Target, the mechanosensitive ion channel protein MscS from Bacteroidales: MSGRLRVGDYIECDGIRGKVDNITYQSTQIEAVDGSIMAFPNSSLFAKNFKNLTRNNSYEFLGLPVGVAYGTDVEHARKVILNALAPLRKSDKFGRQVVEEKYGIQVVLNGFGDSSVDLVVKQYVLVDQRTGYIAAANERIYNALNASGIEIPFPQRDLNIRQMPSSDAN

Starting design, a 68-residue minibinder: SHHSMSSEQKRSFIAQLKRRIKRLERRYKRLKELLKNGGDSPAIKAKMKRVAKNLAAMEKFLKRLIKQ

Backbone model:
């Protein structure tokens, strides 16, 4: 058993991505994204080409959807969002840049919903910091948009839509 | 810059928004039919009001987008 794998590492094997939950001398348990627990015999795992996403300082694309009301000045919203996220571009406690600096953070128009102009906040984030980054970014965006008076509309989804003869895809 | 739209992007977004408006207008019509068939429903009436409000806002946004 090599020292190349630790509890808490994110790995990808056979198209399955997960966080290492437990390692014994016989097997490695991972928790997949859907919450399921999978066990691999260590001999089988190391015979495969698996990736250790944590130890390789791997970055992954992240697109955060942000909807704003149709009355919104999109350029203003972009500036508010970028300013709110600037503190998250710092290094983590291990000196790694959480947001990949070459790409930075971009806010672009992505489309139109029933009640919203749909923006996407694009960045690359360290895989093992991704969940914490999403939570912090969403909170900062929400607070900054509210503080700037930018309306964040509620979705116009309705359970009764399934009773209609046609879908929204018309 | 990443913040400005090309003429081609602008035309694409205008067409996209027009299609969304048409889809929402059809949804409004379907809600109206549900109201006729199911009797007076405060829930359906409330949804119709929200859809109408959103259509008005979308039309205003479309006018601004065309003007830019």
């Amino acid at each position: 058993m090599s020292g190349r794998l630790r509890v808490g590492d994110y790995i990808e094997c056979d198209g399955i991505r997960g966080k290492v939950d437990n390692i014994t001398y016989q097997s490695t348990q991972i928790e997949a994204v859907d919450g399921s627990i999978m066990a691999f015999p260590n001999s089988s795992l190391f015979a495969k080409n698996f990736k250790n996403l944590t130890r390789n300082n791997s970055y992954e694309f992240l697109g955060l959807p942000v909807g704003v009301a149709y009355g919104t000045d999109v350029e203003h919203a972009r500036k508010v969002i970028l300013n709110a996220l600037a503190p998250l571009r710092k290094s983590d406690k291990f000196g790694r840049q959480v947001v990949e600096e070459k790409y930075g953070i971009q806010v672009v128009l992505n489309g139109f919903g029933d009640s919203s102009v749909d923006l996407v906040v694009k960045q690359y984030v360290l895989v093992d910091q991704r969940t914490g980054y999403i939570a912090a970014a969403n909170e900062r965006i929400y607070n900054a948009l509210n503080a700037s008076g930018i309306e964040i509309p509620f979705p116009q989804r309705d359970l009764n839509i399934r009773q209609m003869p046609s879908s929204d895809a018309n | 810059s990443h913040h400005s739209m090309s003429s081609e992007q602008k035309r694409s977004f205008i067409a996209q928004l027009k299609r969304r408006i048409k889809r929402l207008e059809r949804r409004y019509k379907r809600l109206k039919e549900l109201l006729k068939n199911g009797g007076d429903s405060p829930a359906i009436k409330a949804k119709m009001k929200r859809v109408a409000k959103n259509l008005a806002a979308m039309e205003k946004f479309l006018k601004r987008l065309i003007k830019q």

The site on the target includes the strand running through Leu109 and Phe112, the adjoining loop around Asp114, another loop carrying Tyr70, and nearby helical residues such as Val74. The binder meets it mainly with two helices. All structures here are computed, and every verdict on binding is a prediction from the modeled interface, with nothing measured.

Each trial is compared with the parent sequence, the best design up to that point. Substitutions always refer to the binder.

## Trial 1: Positions 27 and 58

Binder Arg27, in helix 1, forms a salt bridge with target Asp114, while Met58, in helix 2, rests against target Tyr70. What do p.Arg27Tyr and p.Met58Thr do together?

Result: The pair is predicted to be strongly deleterious, with no reliable bound arrangement. Losing the charge, shortening the greasy side chain, or both could be responsible.

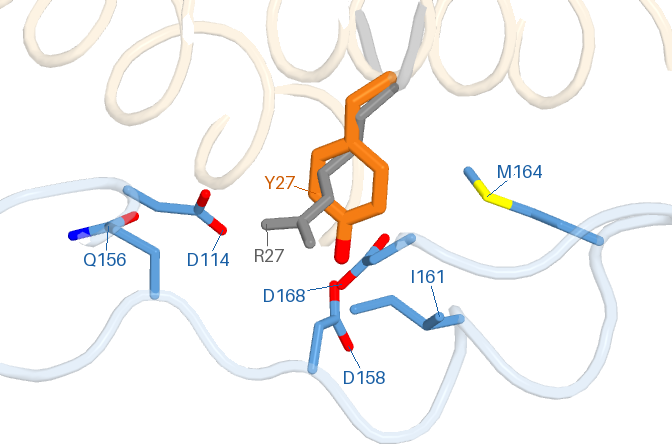
The p.Arg27Tyr variant overlaid on the earlier pose near target Asp114, Gln156 and Asp158, with the old side chain gray, the new one orange and target residues blue. Each close-up shows one of several predicted models, with close polar atoms joined by dashes; the discussion ignores those that don't recur across predictions.

## Trial 2: Position 24

Leu24, in helix 1, lies against the target's Asp114. How does p.Leu24Gln fare?

Result: It is predicted to be beneficial and joins the parent sequence. Gln24 only grazes target Asp114 and Gln156, while binder Arg20 gains packing against target Phe112. A polar amide plausibly suits the neighboring carboxylate better than leucine does.

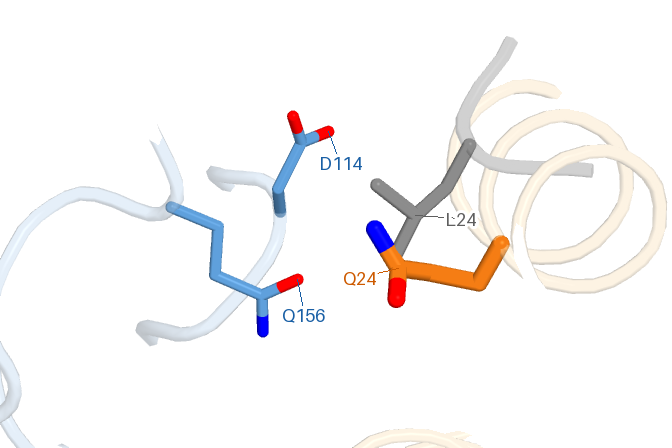
Close-up of p.Leu24Gln with target Asp114 and Gln156.

## Trial 3: Positions 3 and 13

His3, in the N-terminal loop, has no lasting contact in the current parent. Phe13, in helix 1, covers target Leu109, Asn110, Gly111 and Phe112. What follows from p.His3Tyr with p.Phe13Gln?

Result: The combination is predicted to be deleterious. The binder shifts, Tyr3 finds no partner, and Gln13 retains only Phe112. Losing a broad nonpolar ring over the strand is the likelier cause.

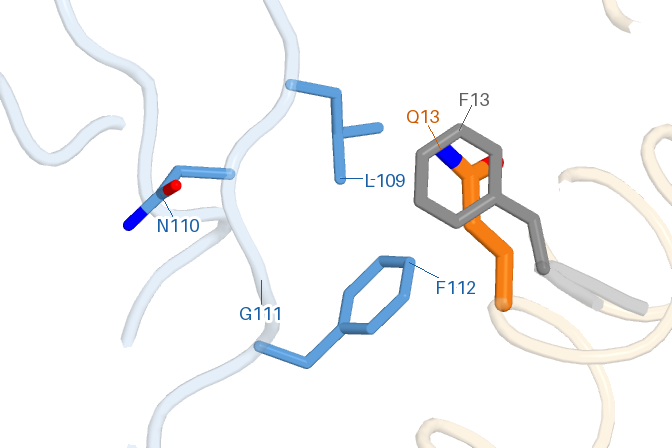
Position 13 with p.Phe13Gln, beside target Leu109 through Phe112.

## Trial 4: Positions 16, 24, 27 and 57

Gln16 touches target Phe112 and hydrogen bonds to its backbone, and Gln24 brushes target Asp114 and Gln156. Arg27 now hydrogen bonds to Gln156 and pairs with target Asp158, while Ala57, in helix 2, contacts target Tyr70. What happens with p.Gln16Phe, p.Gln24His, p.Arg27Asn and p.Ala57Tyr?

Result: This set is predicted to be strongly deleterious, and the binder cannot be placed with confidence. Lost polar bonds or crowding near Tyr70 may contribute, but the effects are inseparable.

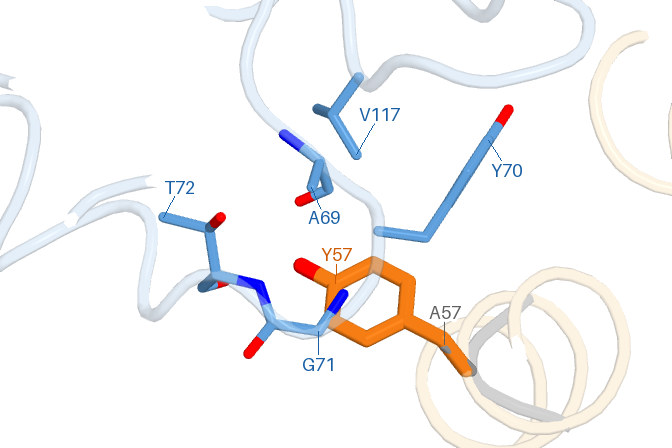
The p.Ala57Tyr variant overlaid on the earlier pose, near target Tyr70, Gly71 and Val117.

## Trial 5: Positions 23, 51 and 65

Arg23, in helix 1, lies against target Asp114 and forms a salt bridge with it. In helix 2, Val51 skims target Gln156 and Leu65 skims target Phe112. How do p.Arg23Lys, p.Val51Asn and p.Leu65Val fare?

Result: Together they are predicted to be strongly deleterious, yielding no trustworthy complex. Lysine keeps the charge, so the helix 2 changes may be disturbing the binder's own packing.

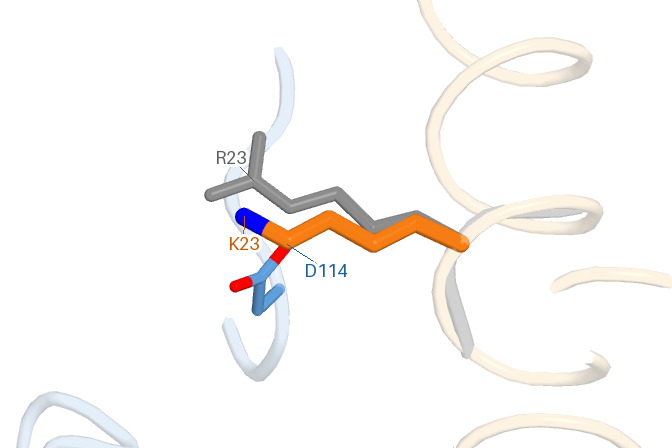
The p.Arg23Lys variant overlaid on the earlier pose beside target Asp114.

## Trial 6: Position 43

Ala43, in helix 2, makes no consistent contact with the target. What does p.Ala43Glu do?

Result: The substitution is predicted to be neutral, so the parent stands. Glu43 just reaches target Asn160, probably too lightly to matter.

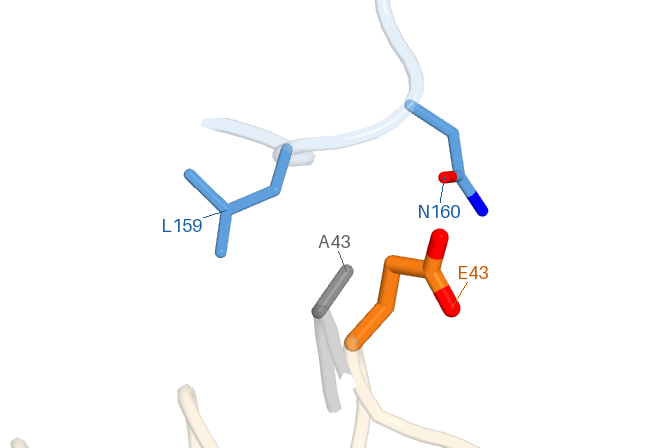
Close-up of p.Ala43Glu with target Leu159 and Asn160.

## Trial 7: Position 4

Ser4 sits in the N-terminal loop without a regular target partner. What is the effect of p.Ser4Tyr?

Result: The prediction is neutral, and serine stays. The tyrosine ring also fails to settle against the target.

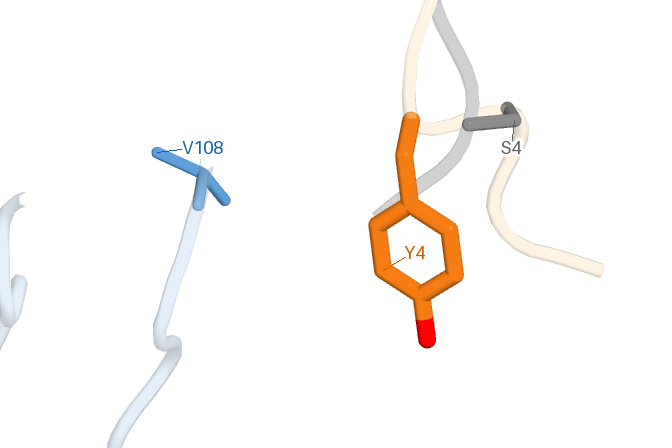
Position 4 with p.Ser4Tyr near target Val108, the old binder overlaid on the new pose.

## Trial 8: Positions 1, 47 and 50

Ser1 grazes target Gln106. In helix 2, Lys47 brushes target Asp158 and Arg50 has no stable contact. What comes of p.Ser1Asn, p.Lys47Tyr and p.Arg50Tyr?

Result: The trio is predicted to be neutral and is left behind. Asn1 still grazes Gln106, and both tyrosines lean on target Gln156. Binder Gln24 gains a hydrogen bond to the Asp114 backbone, and binder Lys53 a salt bridge to target Glu151. These gains do not explain the flat outcome.

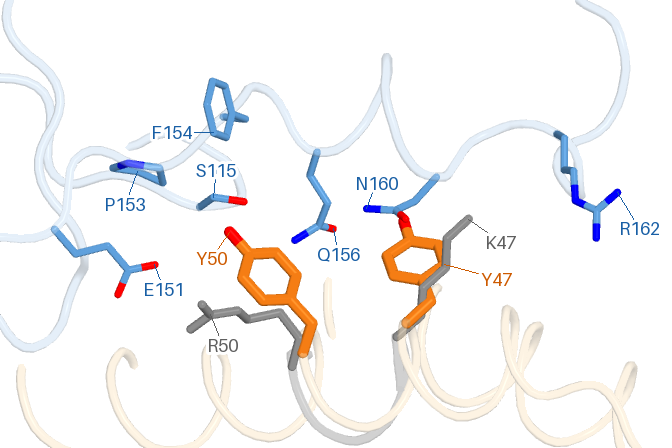
Close-up of p.Arg50Tyr and p.Lys47Tyr, with target residues including Glu151, Phe154 and Gln156.

## Trial 9: Positions 2 and 43

Neither His2, in the N-terminal loop, nor Ala43 holds on to the target. How does p.His2Phe with p.Ala43Glu compare?

Result: The pair is predicted to be neutral, leaving the parent unchanged. Glu43 stays unengaged. Phe2 meets target Leu109, a reasonable nonpolar match that brings no evident gain.

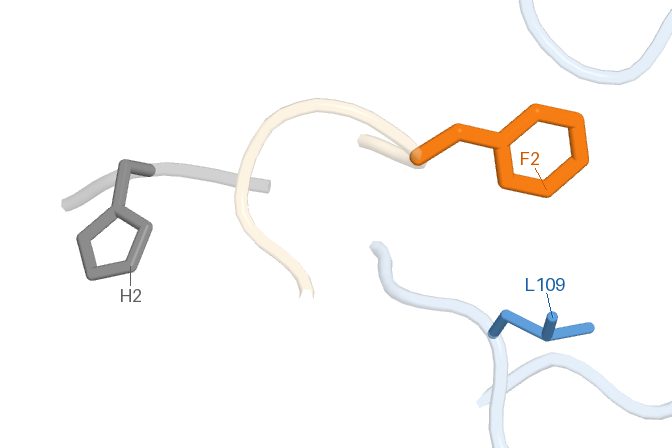
Position 2 with p.His2Phe near target Leu109, the old binder overlaid on the new pose.

## Trial 10: Positions 13, 57 and 58

Phe13 spans target Leu109 through Phe112, and Ala57 and Met58 both contact target Tyr70. What do p.Phe13Leu, p.Ala57Asn and p.Met58Arg do?

Result: They are predicted to be strongly deleterious, with no dependable binding position. Shrinking the side chain over the strand while adding polar groups beside Tyr70 may undermine both nonpolar patches.

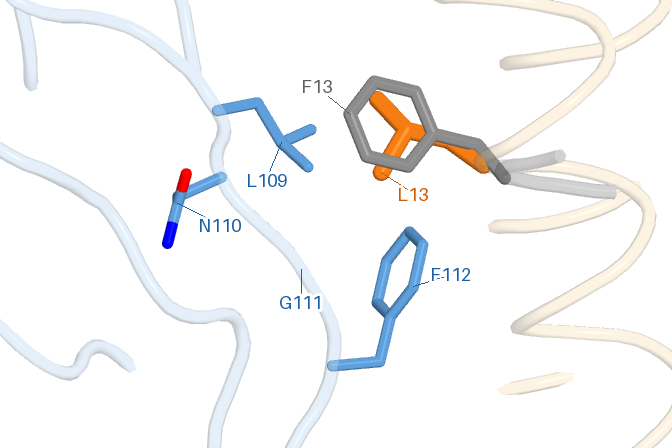
Close-up of p.Phe13Leu with target Leu109 through Phe112.

## Trial 11: Positions 13, 20, 23 and 50

Arg20, in helix 1, lies over target Phe112 and Gly113 and hydrogen bonds to the Phe112 backbone. It and Arg23 both pair with target Asp114. Phe13 covers the strand, and Arg50 is free. What happens with p.Phe13Leu, p.Arg20Trp, p.Arg23Phe and p.Arg50His?

Result: The variant is predicted to be strongly deleterious, and its placement is unresolved. Surrounding an aspartate with aromatics in place of positive charges is a plausible cause, though Leu13 may share responsibility.

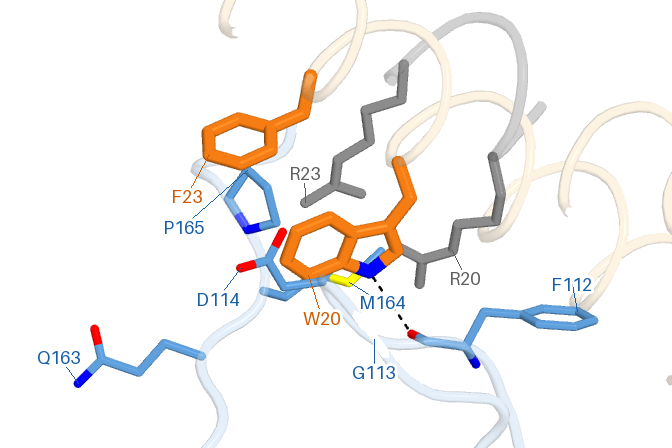
Close-up of p.Arg20Trp and p.Arg23Phe, with target residues including Phe112, Gly113 and Asp114.

## Trial 12: Positions 37 and 61

Asn37, in helix 1, has no persistent target contact. Phe61, in helix 2, sits against target Val74, Phe112 and Val117. How do p.Asn37Ala and p.Phe61Leu fare?

Result: The pair is predicted to be beneficial, and both carry forward. The binder shifts, Leu61 contacts target Tyr70 and Phe112, and binder Leu65 closes on Phe112. Ala37 remains uninvolved. A smaller hydrophobic side chain may let helix 2 seat better, although alanine could also stabilize helix 1.

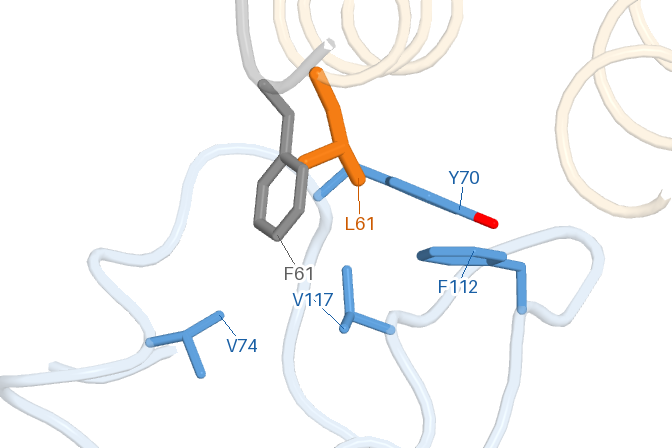
Close-up of p.Phe61Leu with target Tyr70, Val74, Phe112 and Val117.

## Trial 13: Positions 16, 20 and 23

Gln16 and Arg20 hydrogen bond to the backbone of target Phe112, and Arg20 and Arg23 form salt bridges with target Asp114. What follows from p.Gln16Ala, p.Arg20Met and p.Arg23Lys?

Result: This set is predicted to be beneficial and enters the parent sequence. Ala16 skims Phe112, Met20 lies along Gly113 and Asp114, and Lys23 keeps the salt bridge. Binder Gln24 now hydrogen bonds to Asp114. At target Tyr70, binder Asn54 moves in as Leu17 and Leu61 let go, and Phe13 loses target Gly111. With Lys23 and Gln24 serving the aspartate, a second positive charge may be unnecessary.

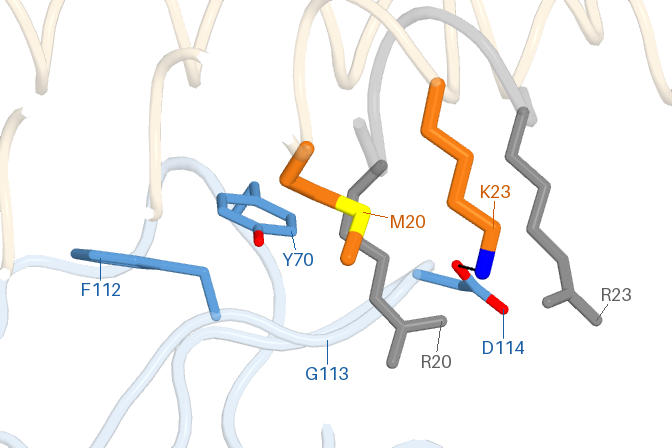
Close-up of p.Arg20Met and p.Arg23Lys with target Tyr70, Phe112, Gly113 and Asp114.

## Trial 14: Positions 16 and 57

Ala16 lightly touches target Phe112, and Ala57 rests on target Tyr70. What do p.Ala16Val and p.Ala57Ser do?

Result: These small changes are predicted to be strongly deleterious. Both positions keep their contacts and binder Arg27 gains packing against target Gln156, but Gln24 loses its hydrogen bond to Asp114. The contacts hardly explain so large a drop. Valine's poor fit in helices or tight space at position 57 could contribute.

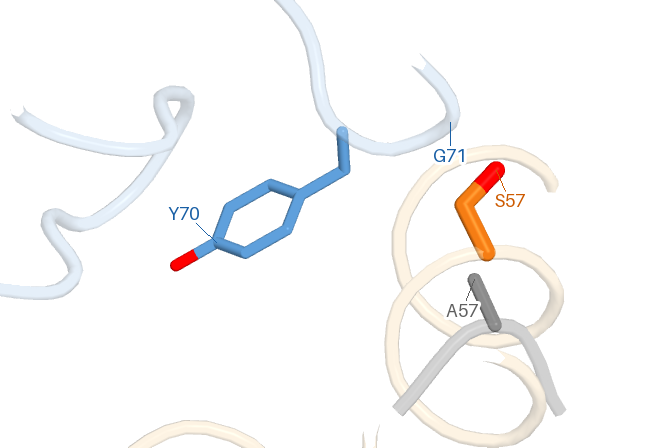
Close-up of p.Ala57Ser with target Tyr70 and Gly71.

## Trial 15: Position 40

Asp40 lies in the loop between the binder's helices, clear of the target. What does p.Asp40Arg change?

Result: Reversing the charge is predicted to be neutral, and aspartate stays. Arg40 is likewise out of reach, which probably explains the indifference.

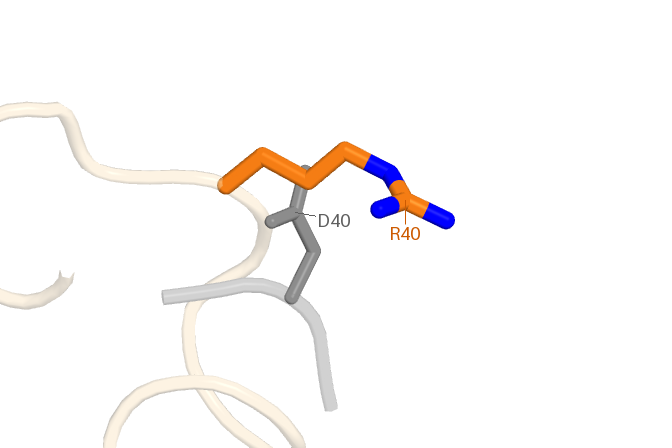
Close-up of p.Asp40Arg, with no target residue near enough to draw.

## Trial 16: Positions 2, 4, 57 and 68

His2, Ser4 and the C-terminal Gln68 lack steady partners, while Ala57 contacts target Tyr70. How do p.His2Phe, p.Ser4Tyr, p.Ala57Gly and p.Gln68Ala fare?

Result: The combination is predicted to be beneficial and becomes the parent sequence. Phe2 meets target Val74, and Tyr4 lies on target Val108 and hydrogen bonds to the Leu109 backbone. Gly57 only brushes Tyr70 and Gly71, and Ala68 stays free. Binder Met5 and Ala16 settle against target Leu109 and Phe112, respectively, and Lys53 pairs with target Glu151.

Phe2 and Tyr4 each appeared in a neutral trial earlier, so they may need each other, the intervening substitutions, or the room that Gly57 leaves.

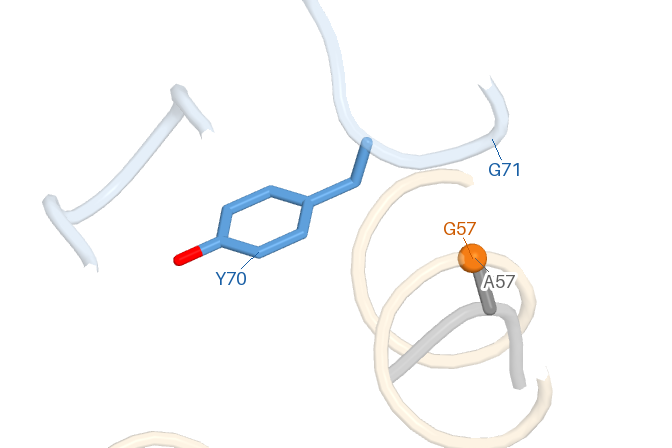
Close-up of p.Ala57Gly with target Tyr70 and Gly71.

## Trial 17: Positions 4, 23 and 24

Tyr4 engages target Val108 and the Leu109 backbone. Lys23 forms a salt bridge with target Asp114, and Gln24 hydrogen bonds to it. What comes of p.Tyr4Phe, p.Lys23Arg and p.Gln24Trp?

Result: The set is predicted to be strongly deleterious. Phe4 comes away from the target, and Met5 and Ala16 lose their packing. Arg23 keeps the salt bridge, while Trp24 lies against Asp114 and bonds to its backbone. The missing tyrosine hydroxyl may release the N-terminal loop, though tryptophan's bulk could also displace the helix.

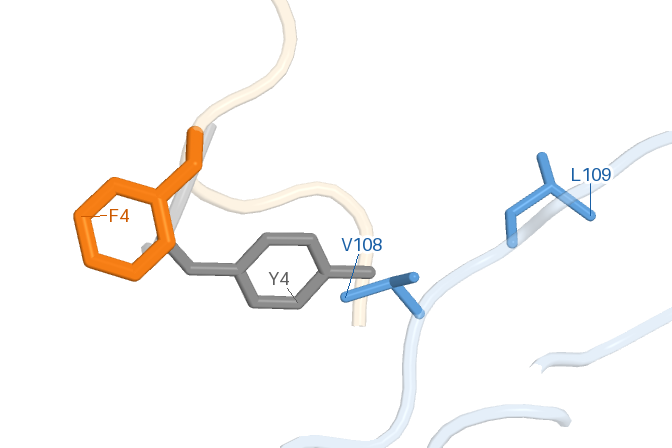
Close-up of p.Tyr4Phe with target Val108 and Leu109.

## What this target wants

The best design comes from trial 16: SFHYMSSEQKRSFIAALKRMIKKQERRYKRLKELLKAGGDSPAIKAKMKRVAKNLAGMEKLLKRLIKA

It carries p.His2Phe, p.Ser4Tyr, p.Gln16Ala, p.Arg20Met, p.Arg23Lys, p.Leu24Gln, p.Asn37Ala, p.Ala57Gly, p.Phe61Leu and p.Gln68Ala. It is predicted to bind far better than the starting design, with a confidently modeled interface.

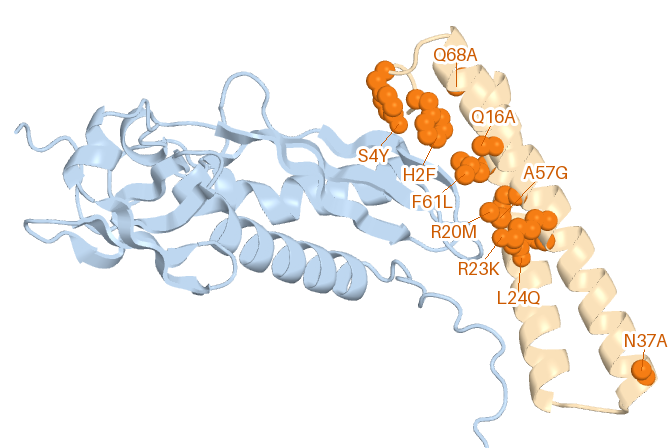
The final complex, with the target pale blue, the binder pale orange and side chains that differ from the start as orange spheres.

The predictions favor nonpolar cover for target Phe112 and its neighbors, supplied by binder Phe13, Ala16, Leu17, Met20 and Leu61. Beside target Asp114, they favor a positive charge at binder position 23 and glutamine at 24. At target Tyr70, the preferred arrangement uses binder Asn54 and Met58, with minimal bulk at 57. The binder's N-terminal Phe2, Tyr4 and Met5 extend the interface over target Val74, Val108 and Leu109, while the Ser1 backbone bonds to target Glu75 and Lys53 pairs with target Glu151.

The predictions disfavor variants that replace Phe13, Arg27 or Met58, enlarge position 57, or put aromatic side chains around Asp114. These substitutions all come in combinations, so their individual costs remain uncertain. Changes at the outlying positions 40 and 43 are predicted to offer little.